Biochemist: How does a nanobody grip a site that mixes charged, aromatic and aliphatic side chains? Polar groups that shed water need new partners, while greasy ones need a close fit. Our target is a DUF1653 domain-containing protein.

The target reads: MQPAAGIYRHYKGQRYRVLGTAHHSETMEPLVVYQALYGEHGLWVRPAAMFCETVELEGEPIPRFALEQADSDDTPDNPSTGTSS

The starting nanobody reads: QVQLQESGGGLVQAGGSLTLSCAVSGLTLSNYVMGWFRQAPGKEREFVAAIQWRGGSTYYTDSVKGRFTISRDNAKNTVFLQMNSLKPEDTAVYYCAADLDGSFHNANEVTGYDYWGQGTQVTVSS

Backbone model:
């Protein structure tokens, strides 16, 4: 699973930019590459499945990261259907 | 209901050892970070150690490296803090905490944790 690049809101309220998904060169595990939009703006990776999980907070399932704004280049409106692109 | 219960605190002489436990109920510990913090009288709560449940990676504050070991038991949903070579400055209330994010983003910050235990007193006499 590869989450779209774009701006995500973590369930604790802070925002991150997903840059894309890489593969671990030895295990083939997909790893989401993302950057904090707060603090030191650190660059992070984590397994894509974990990035996309829901967590249970007070018994309520919520997404760990919720997509707020996809980067336009990750939207496949153009390459699969467009002749004018 | 999520509950974190610390146990194992008490009075110990300097140089001694003590094992703290933190039992977790109401929460499945698969992709979480568990942490230990401590608060000495007149001081702010400070980070001691953290463990990523999935991978078992650990982080420690400098003053406890080589003396304290954080570990977990998956089957019992329990986190441990083995404290060796205890010093009087280790005297504090020790708190267990859980972070549902599952990464070390803010693992050394109080605000990085979603759930907290009530604390257990550790007193190290000289």
């Amino acid at each position: 699973m590869q989450p779209a690049a774009g701006i995500y809101r973590h369930y604790k309220g802070q925002r991150y930019r997903v840059l894309g998904t890489a593969h671990h060169s030895e295990t083939m595990e997909p790893l989401v590459v993302y950057q904090a939009l707060y603090g030191e703006h650190g660059l992070w990776v984590r397994p894509a499945a974990m990035f996309c999980e829901t967590v249970e907070l007070e018994g309520e399932p919520i997404p760990r990261f919720a997509l707020e704004q996809a980067d336009s280049d990750d939207t496949p409106d153009n390459p699969s259907t467009g002749t004018s692109s | 209901q999520v509950q974190l219960q610390e146990s194992g605190g008490g009075l110990v002489q300097a140089g001694g050892s003590l094992t703290l436990s933190c039992a977790v109920s109401g929460l499945t510990l698969s992709n979480y970070v568990m942490g230990w913090f401590r608060q000495a009288p007149g001081k702010e709560r400070e980070f001691v150690a953290a463990i990523q449940w999935r991978g078992g990676s650990t982080y420690y504050t400098d003053s406890v490296k080589g003396r304290f070991t954080i570990s977990r038991d998956n089957a019992k949903n329990t986190v441990f803090l083995q404290m060796n070579s205890l010093k009087p400055e280790d005297t504090a209330v020790y708190y267990c905490a859980a972070d549902l994010d599952g990464s070390f983003h803010n693992a050394n910050e109080v605000t990085g944790y979603d759930y907290w235990g009530q604390g257990t007193q550790v007193t190290v006499s000289s």

Structural biologist: The complexes are models, so structures and binding outcomes alike are computed rather than measured. Numbering runs sequentially along each chain. Each mutant is compared with the template, the best design so far.

Biochemist: What does p.Asn31Thr/p.Asn106Glu do, in CDR1 and CDR3?

Structural biologist: It is predicted to weaken binding. Binder Asn31 rests against target Met50 and hydrogen-bonds to Glu53; threonine keeps that bond and adds one to Arg64, but leaves Met50. Binder position 106 only grazes the target either way. Either change could be responsible.

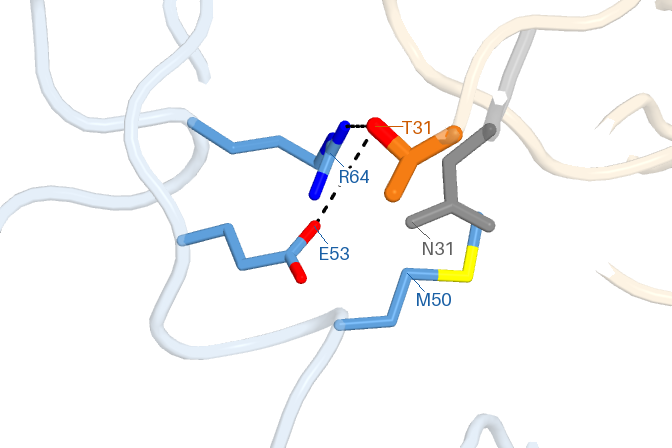
The site of p.Asn31Thr, with the old side chain gray, the new one orange, and target Met50, Glu53 and Arg64 blue. Here and below, any dashes link polar atoms that lie close in one sampled model; some don't hold up in repeat predictions, and the text doesn't count them.

Biochemist: And p.Asp99Ala/p.His105Asp, both in CDR3?

Structural biologist: That ranks far lower, with no reliable complex. Alanine cannot make binder Asp99's salt bridge to target Lys12. Binder His105 lies against target Tyr16, Tyr34 and Trp44, hydrogen-bonding to Tyr34, Trp44 and Arg46; a short, charged aspartate may suit that aromatic pocket poorly.

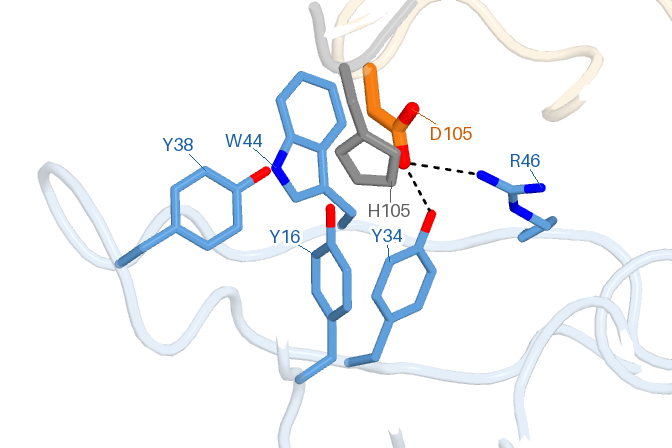
The change p.His105Asp beside target Tyr16, Tyr34, Trp44 and Arg46.

Biochemist: What about p.Asp101Asn in the same loop?

Structural biologist: It is expected to reduce affinity sharply. Binder Asp101 forms a salt bridge with target Arg46, touches and hydrogen-bonds to His10, and makes backbone hydrogen bonds with Tyr11, Arg46 and Arg64. Asparagine is similar in shape but neutral and gives no dependable pose, suggesting the charge matters.

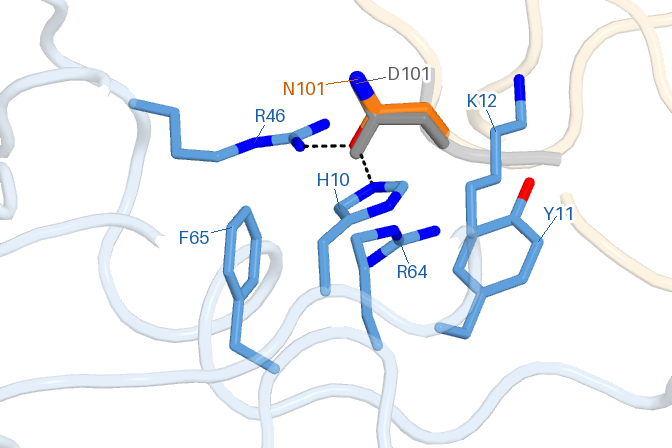
The change p.Asp101Asn among target His10, Tyr11, Arg46 and Arg64.

Biochemist: How does p.His105Phe/p.Tyr115Ile fare in CDR3?

Structural biologist: The pair is predicted to be harmful. Phenylalanine meets target Tyr38 and Trp44 but cannot make histidine's hydrogen bonds. Isoleucine loses binder Tyr115's contact with target Leu57 and its hydrogen bond to the Glu58 backbone. New packing between binder Leu29 and target Val55 apparently cannot compensate.

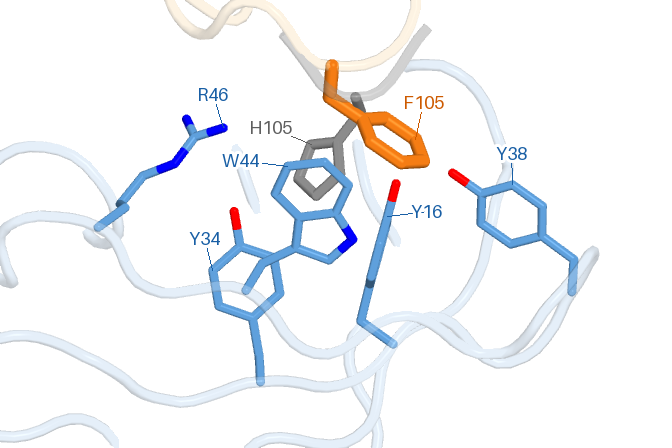
The change p.His105Phe with target Tyr34, Tyr38 and Trp44.

Biochemist: And p.Phe104Ser, also in CDR3?

Structural biologist: It ranks lower. Binder Phe104 has no consistent target contact, and serine only brushes target Trp44. Binder Asp101 gains contacts with target Tyr11 and Arg64, while binder Asn31 loses its bond to Glu53. Perhaps the ring supports the loop's shape.

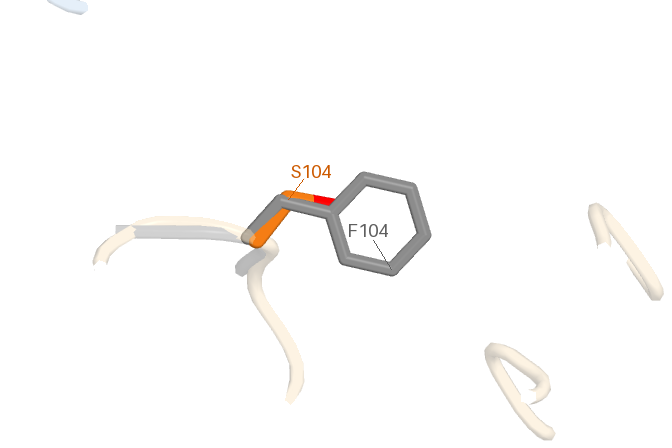
The change p.Phe104Ser, with no target residue close enough to draw.

Biochemist: What comes of p.Tyr32Val/p.Gly112Ala, in CDR1 and CDR3?

Structural biologist: This is predicted to strengthen binding and becomes the template. Neither residue at binder position 32 steadily touches the target, and Ala112 keeps glycine's backbone hydrogen bond to target Lys12. These contacts don't explain the gain. Alanine might stiffen the loop, but neither change is isolated.

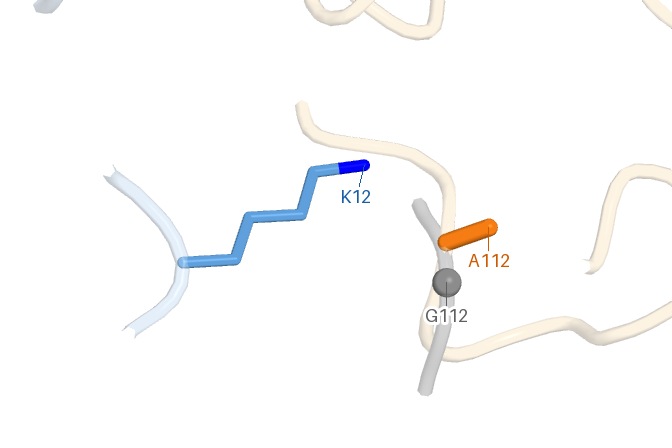
The change p.Gly112Ala next to target Lys12.

Biochemist: What happens with p.Asp101Thr?

Structural biologist: It is predicted to be very harmful, and no convincing complex emerges. Like asparagine, threonine can hydrogen-bond but cannot form a salt bridge with target Arg46. Both results point to a need for the carboxylate.

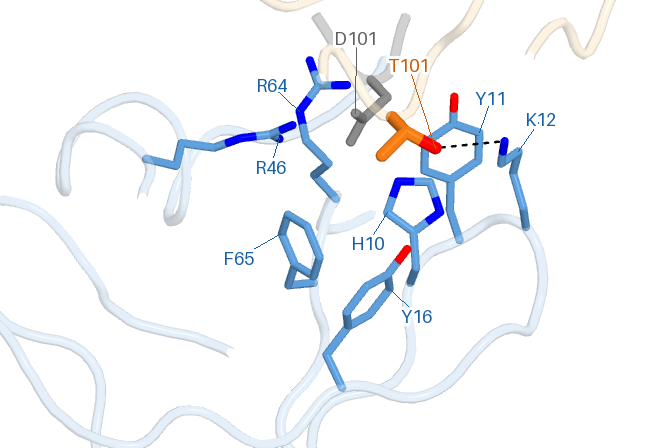
The change p.Asp101Thr among target His10, Tyr11, Arg46 and Arg64.

Biochemist: And p.Asp114Gly, late in CDR3?

Structural biologist: Affinity is expected to fall steeply. In the template, binder Asp114 leans on target Tyr11 and hydrogen-bonds to it. With glycine the pose is uncertain, plausibly because that side chain is gone and the backbone is looser.

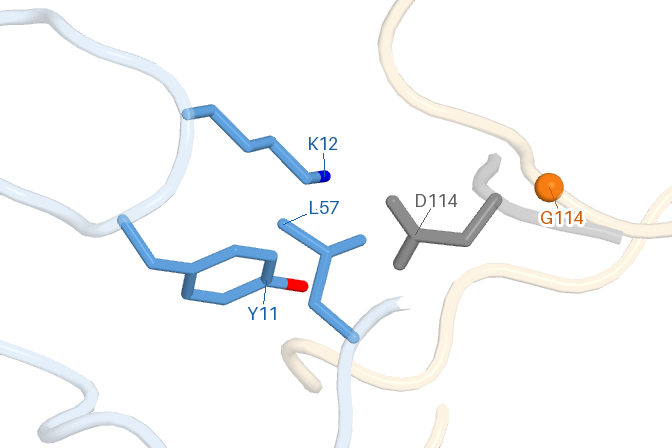
The change p.Asp114Gly near target Tyr11, Lys12 and Leu57.

Biochemist: How about p.His105Gln?

Structural biologist: It is expected to enhance affinity, so Gln105 joins the template. In the preceding template, histidine simply rests against target Tyr16 and Trp44. Glutamine retains Trp44 and hydrogen-bonds to Tyr16 and Tyr34. Its flexible, neutral amide probably reaches the pocket's polar groups more easily than a rigid ring.

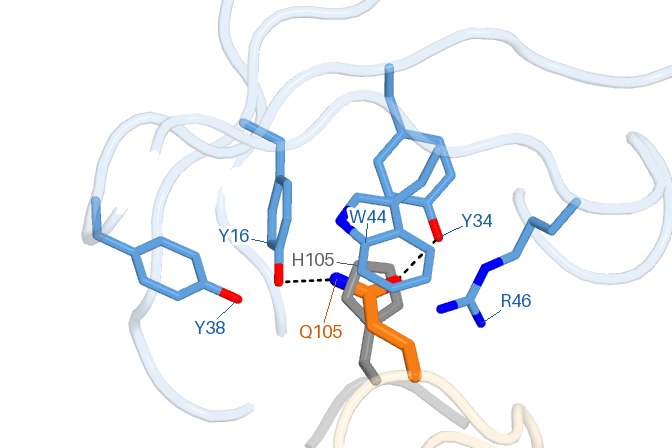
The change p.His105Gln with target Tyr16, Tyr34 and Trp44.

Biochemist: What does p.Leu100Asp do in CDR3?

Structural biologist: It is predicted to weaken binding greatly. Binder Leu100 nestles against target Tyr11 and Leu57, with backbone hydrogen bonds to Tyr11 and Arg64. Aspartate touches Val55 instead and keeps only the Arg64 bond, while binder Tyr115 loses target Leu57 and Glu58. A charge is probably costly on this hydrophobic patch.

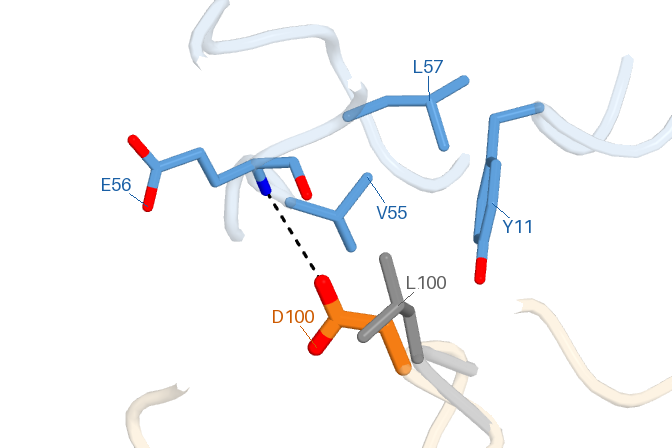
The change p.Leu100Asp beside target Tyr11, Val55 and Leu57.

Biochemist: And p.Leu27Lys/p.Gly102Leu, in CDR1 and CDR3?

Structural biologist: That mutant ranks much lower and has no trustworthy pose. Binder Leu27 only skims target Glu56, and binder Gly102 skims Met50, so lost contacts explain little. Leucine might crowd the loop at 102, though the lysine could also be responsible.

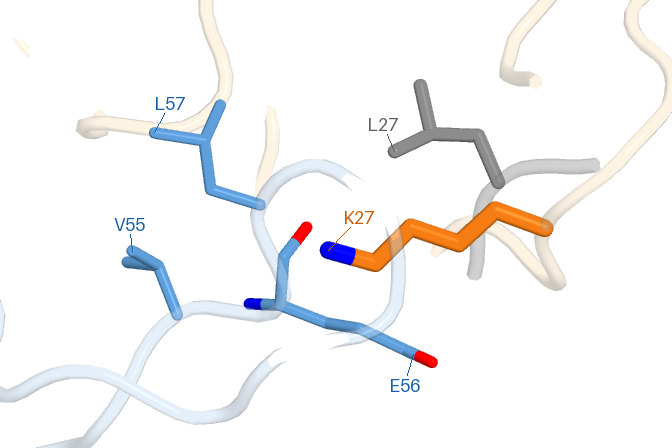
The change p.Leu27Lys, laid onto the earlier design's pose, near target Val55, Glu56 and Leu57.

Biochemist: What about p.Gly55Ser in CDR2?

Structural biologist: It is predicted to be helpful, and the template now carries it. Neither glycine nor serine makes a lasting target contact here, so any benefit is presumably indirect, perhaps through the loop's conformation.

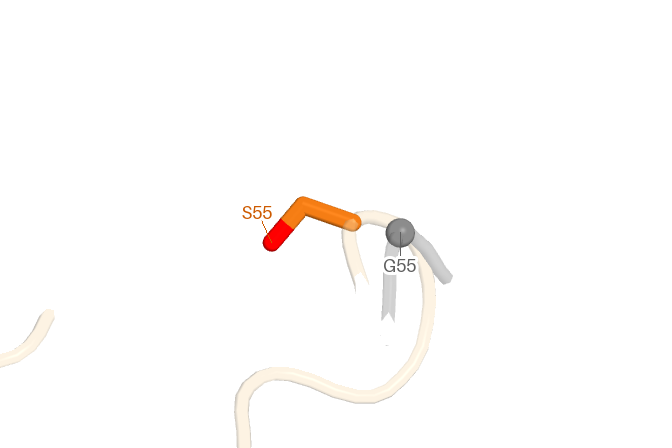
The change p.Gly55Ser, with no target residue near enough to show.

Biochemist: Suppose p.Gln105His/p.Ala112Gly restores the starting residues at those positions?

Structural biologist: That is expected to reduce affinity markedly. In this template, binder Gln105 contacts target Tyr34 and Trp44 and hydrogen-bonds to Tyr34 and Arg46. Histidine drops the Arg46 bond, while glycine preserves the backbone bond to target Lys12. Binder Asn31 also loses a backbone bond to target Arg64. This fits a preference for glutamine without establishing alanine's contribution.

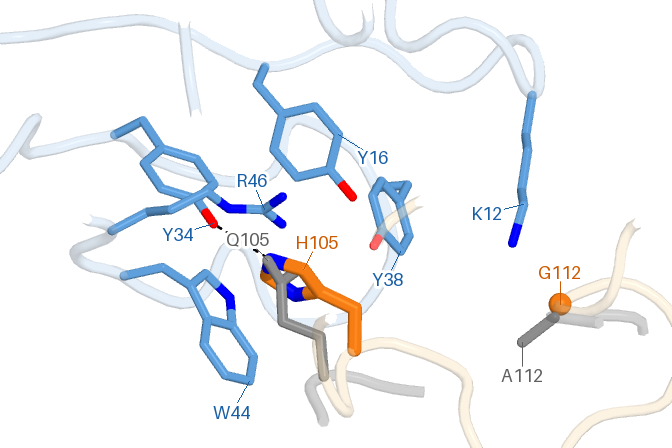
The changes p.Gln105His/p.Ala112Gly with target Lys12, Tyr34, Trp44 and Arg46.

Biochemist: And p.Ser103Val/p.Gln105Tyr, both in CDR3?

Structural biologist: The pair is predicted to be strongly harmful. Valine lacks the hydroxyl through which binder Ser103 bonds to target Arg46. Tyrosine keeps only the Trp44 contact, losing glutamine's bonds to Tyr34 and Arg46. Both changes strip partners from that arginine, a plausible shared cause.

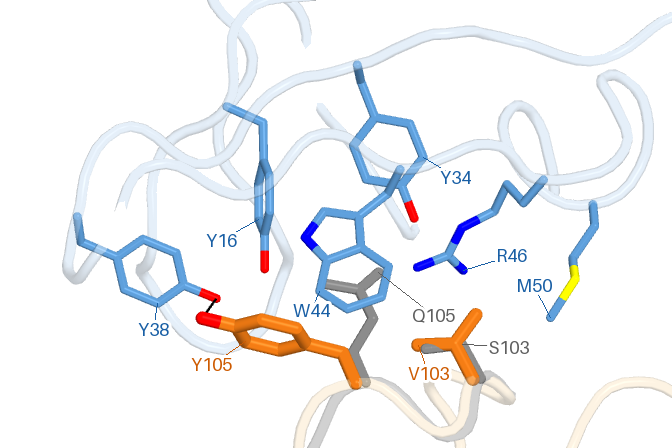
The changes p.Ser103Val/p.Gln105Tyr around target Tyr34, Trp44, Arg46 and Met50.

Biochemist: How does p.Gln52Leu/p.Gln105His fare, in CDR2 and CDR3?

Structural biologist: It ranks far lower. Leucine gives up binder Gln52's faint touch on target Met50. Histidine sits against target Tyr16, Tyr34 and Trp44 without glutamine's hydrogen bonds, and binder Asn31 again loses target Arg64. Packing alone seems insufficient at 105, although the leucine may contribute.

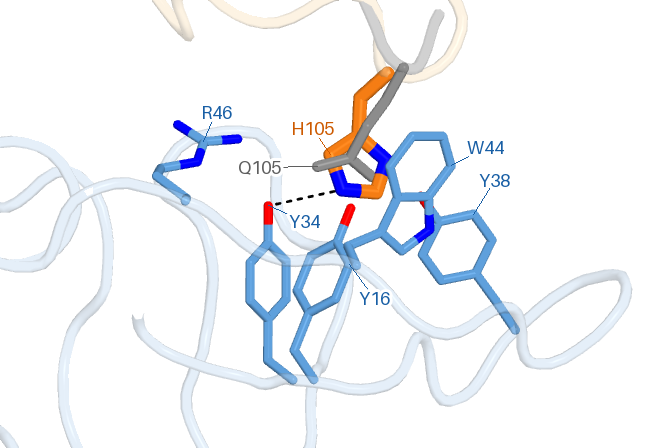
The change p.Gln105His with target Tyr16, Tyr34, Trp44 and Arg46.

Biochemist: What about p.Leu100Pro?

Structural biologist: Binding is predicted to weaken severely. Proline loses leucine's packing on target Tyr11, Val55 and Leu57, and the backbone bonds to Tyr11 and Arg64. Binder Asn31 and Asp114 also lose contacts, despite gains by binder Asp101 and Ser103. Proline is nonpolar, but probably too compact and constraining here.

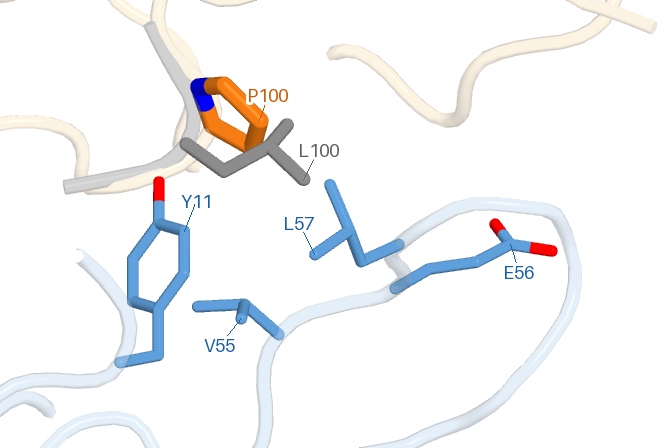
The change p.Leu100Pro beside target Tyr11, Val55 and Leu57.

Biochemist: Which design comes out best overall?

Structural biologist: The one carrying p.Tyr32Val/p.Gly55Ser/p.His105Gln/p.Gly112Ala. It ranks far higher than the start, with a confidently predicted interface.

Its sequence is: QVQLQESGGGLVQAGGSLTLSCAVSGLTLSNVVMGWFRQAPGKEREFVAAIQWRSGSTYYTDSVKGRFTISRDNAKNTVFLQMNSLKPEDTAVYYCAADLDGSFQNANEVTAYDYWGQGTQVTVSS

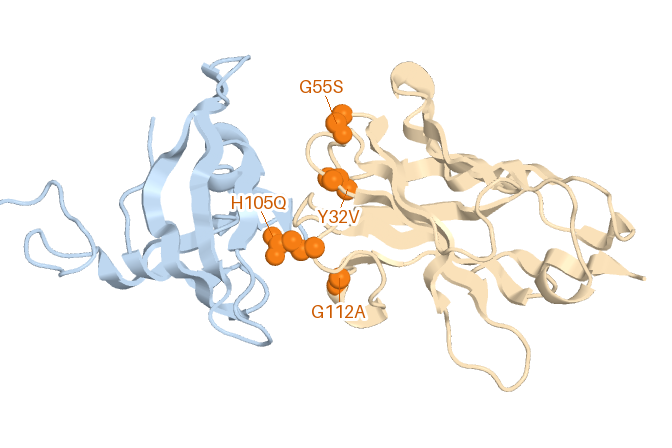
The final complex, target pale blue and binder pale orange, with side chains that differ from the start as orange spheres.

Biochemist: So what does this target want from a binder?

Structural biologist: The predictions favor an interface carried by CDR3: a carboxylate at 101 for target Arg46 and His10, leucine at 100 for the Tyr11, Val55 and Leu57 patch, aspartate at 114 beside Tyr11 and Lys12, and glutamine at 105 to hydrogen-bond within the aromatic pocket.

Less certainly, since these change only in pairs, they favor keeping binder Asp99 for target Lys12, Ser103 for Arg46, Tyr115 for Leu57 and Glu58, and Asn31 for Met50 and Glu53. Binder Ser55 and the Val32/Ala112 pair appear to help indirectly.

They argue against neutralizing 101, putting aspartate or proline at 100, or glycine at 114, and probably against rings or an acid at 105. Even binder Phe104, without a steady target contact, seems worth keeping.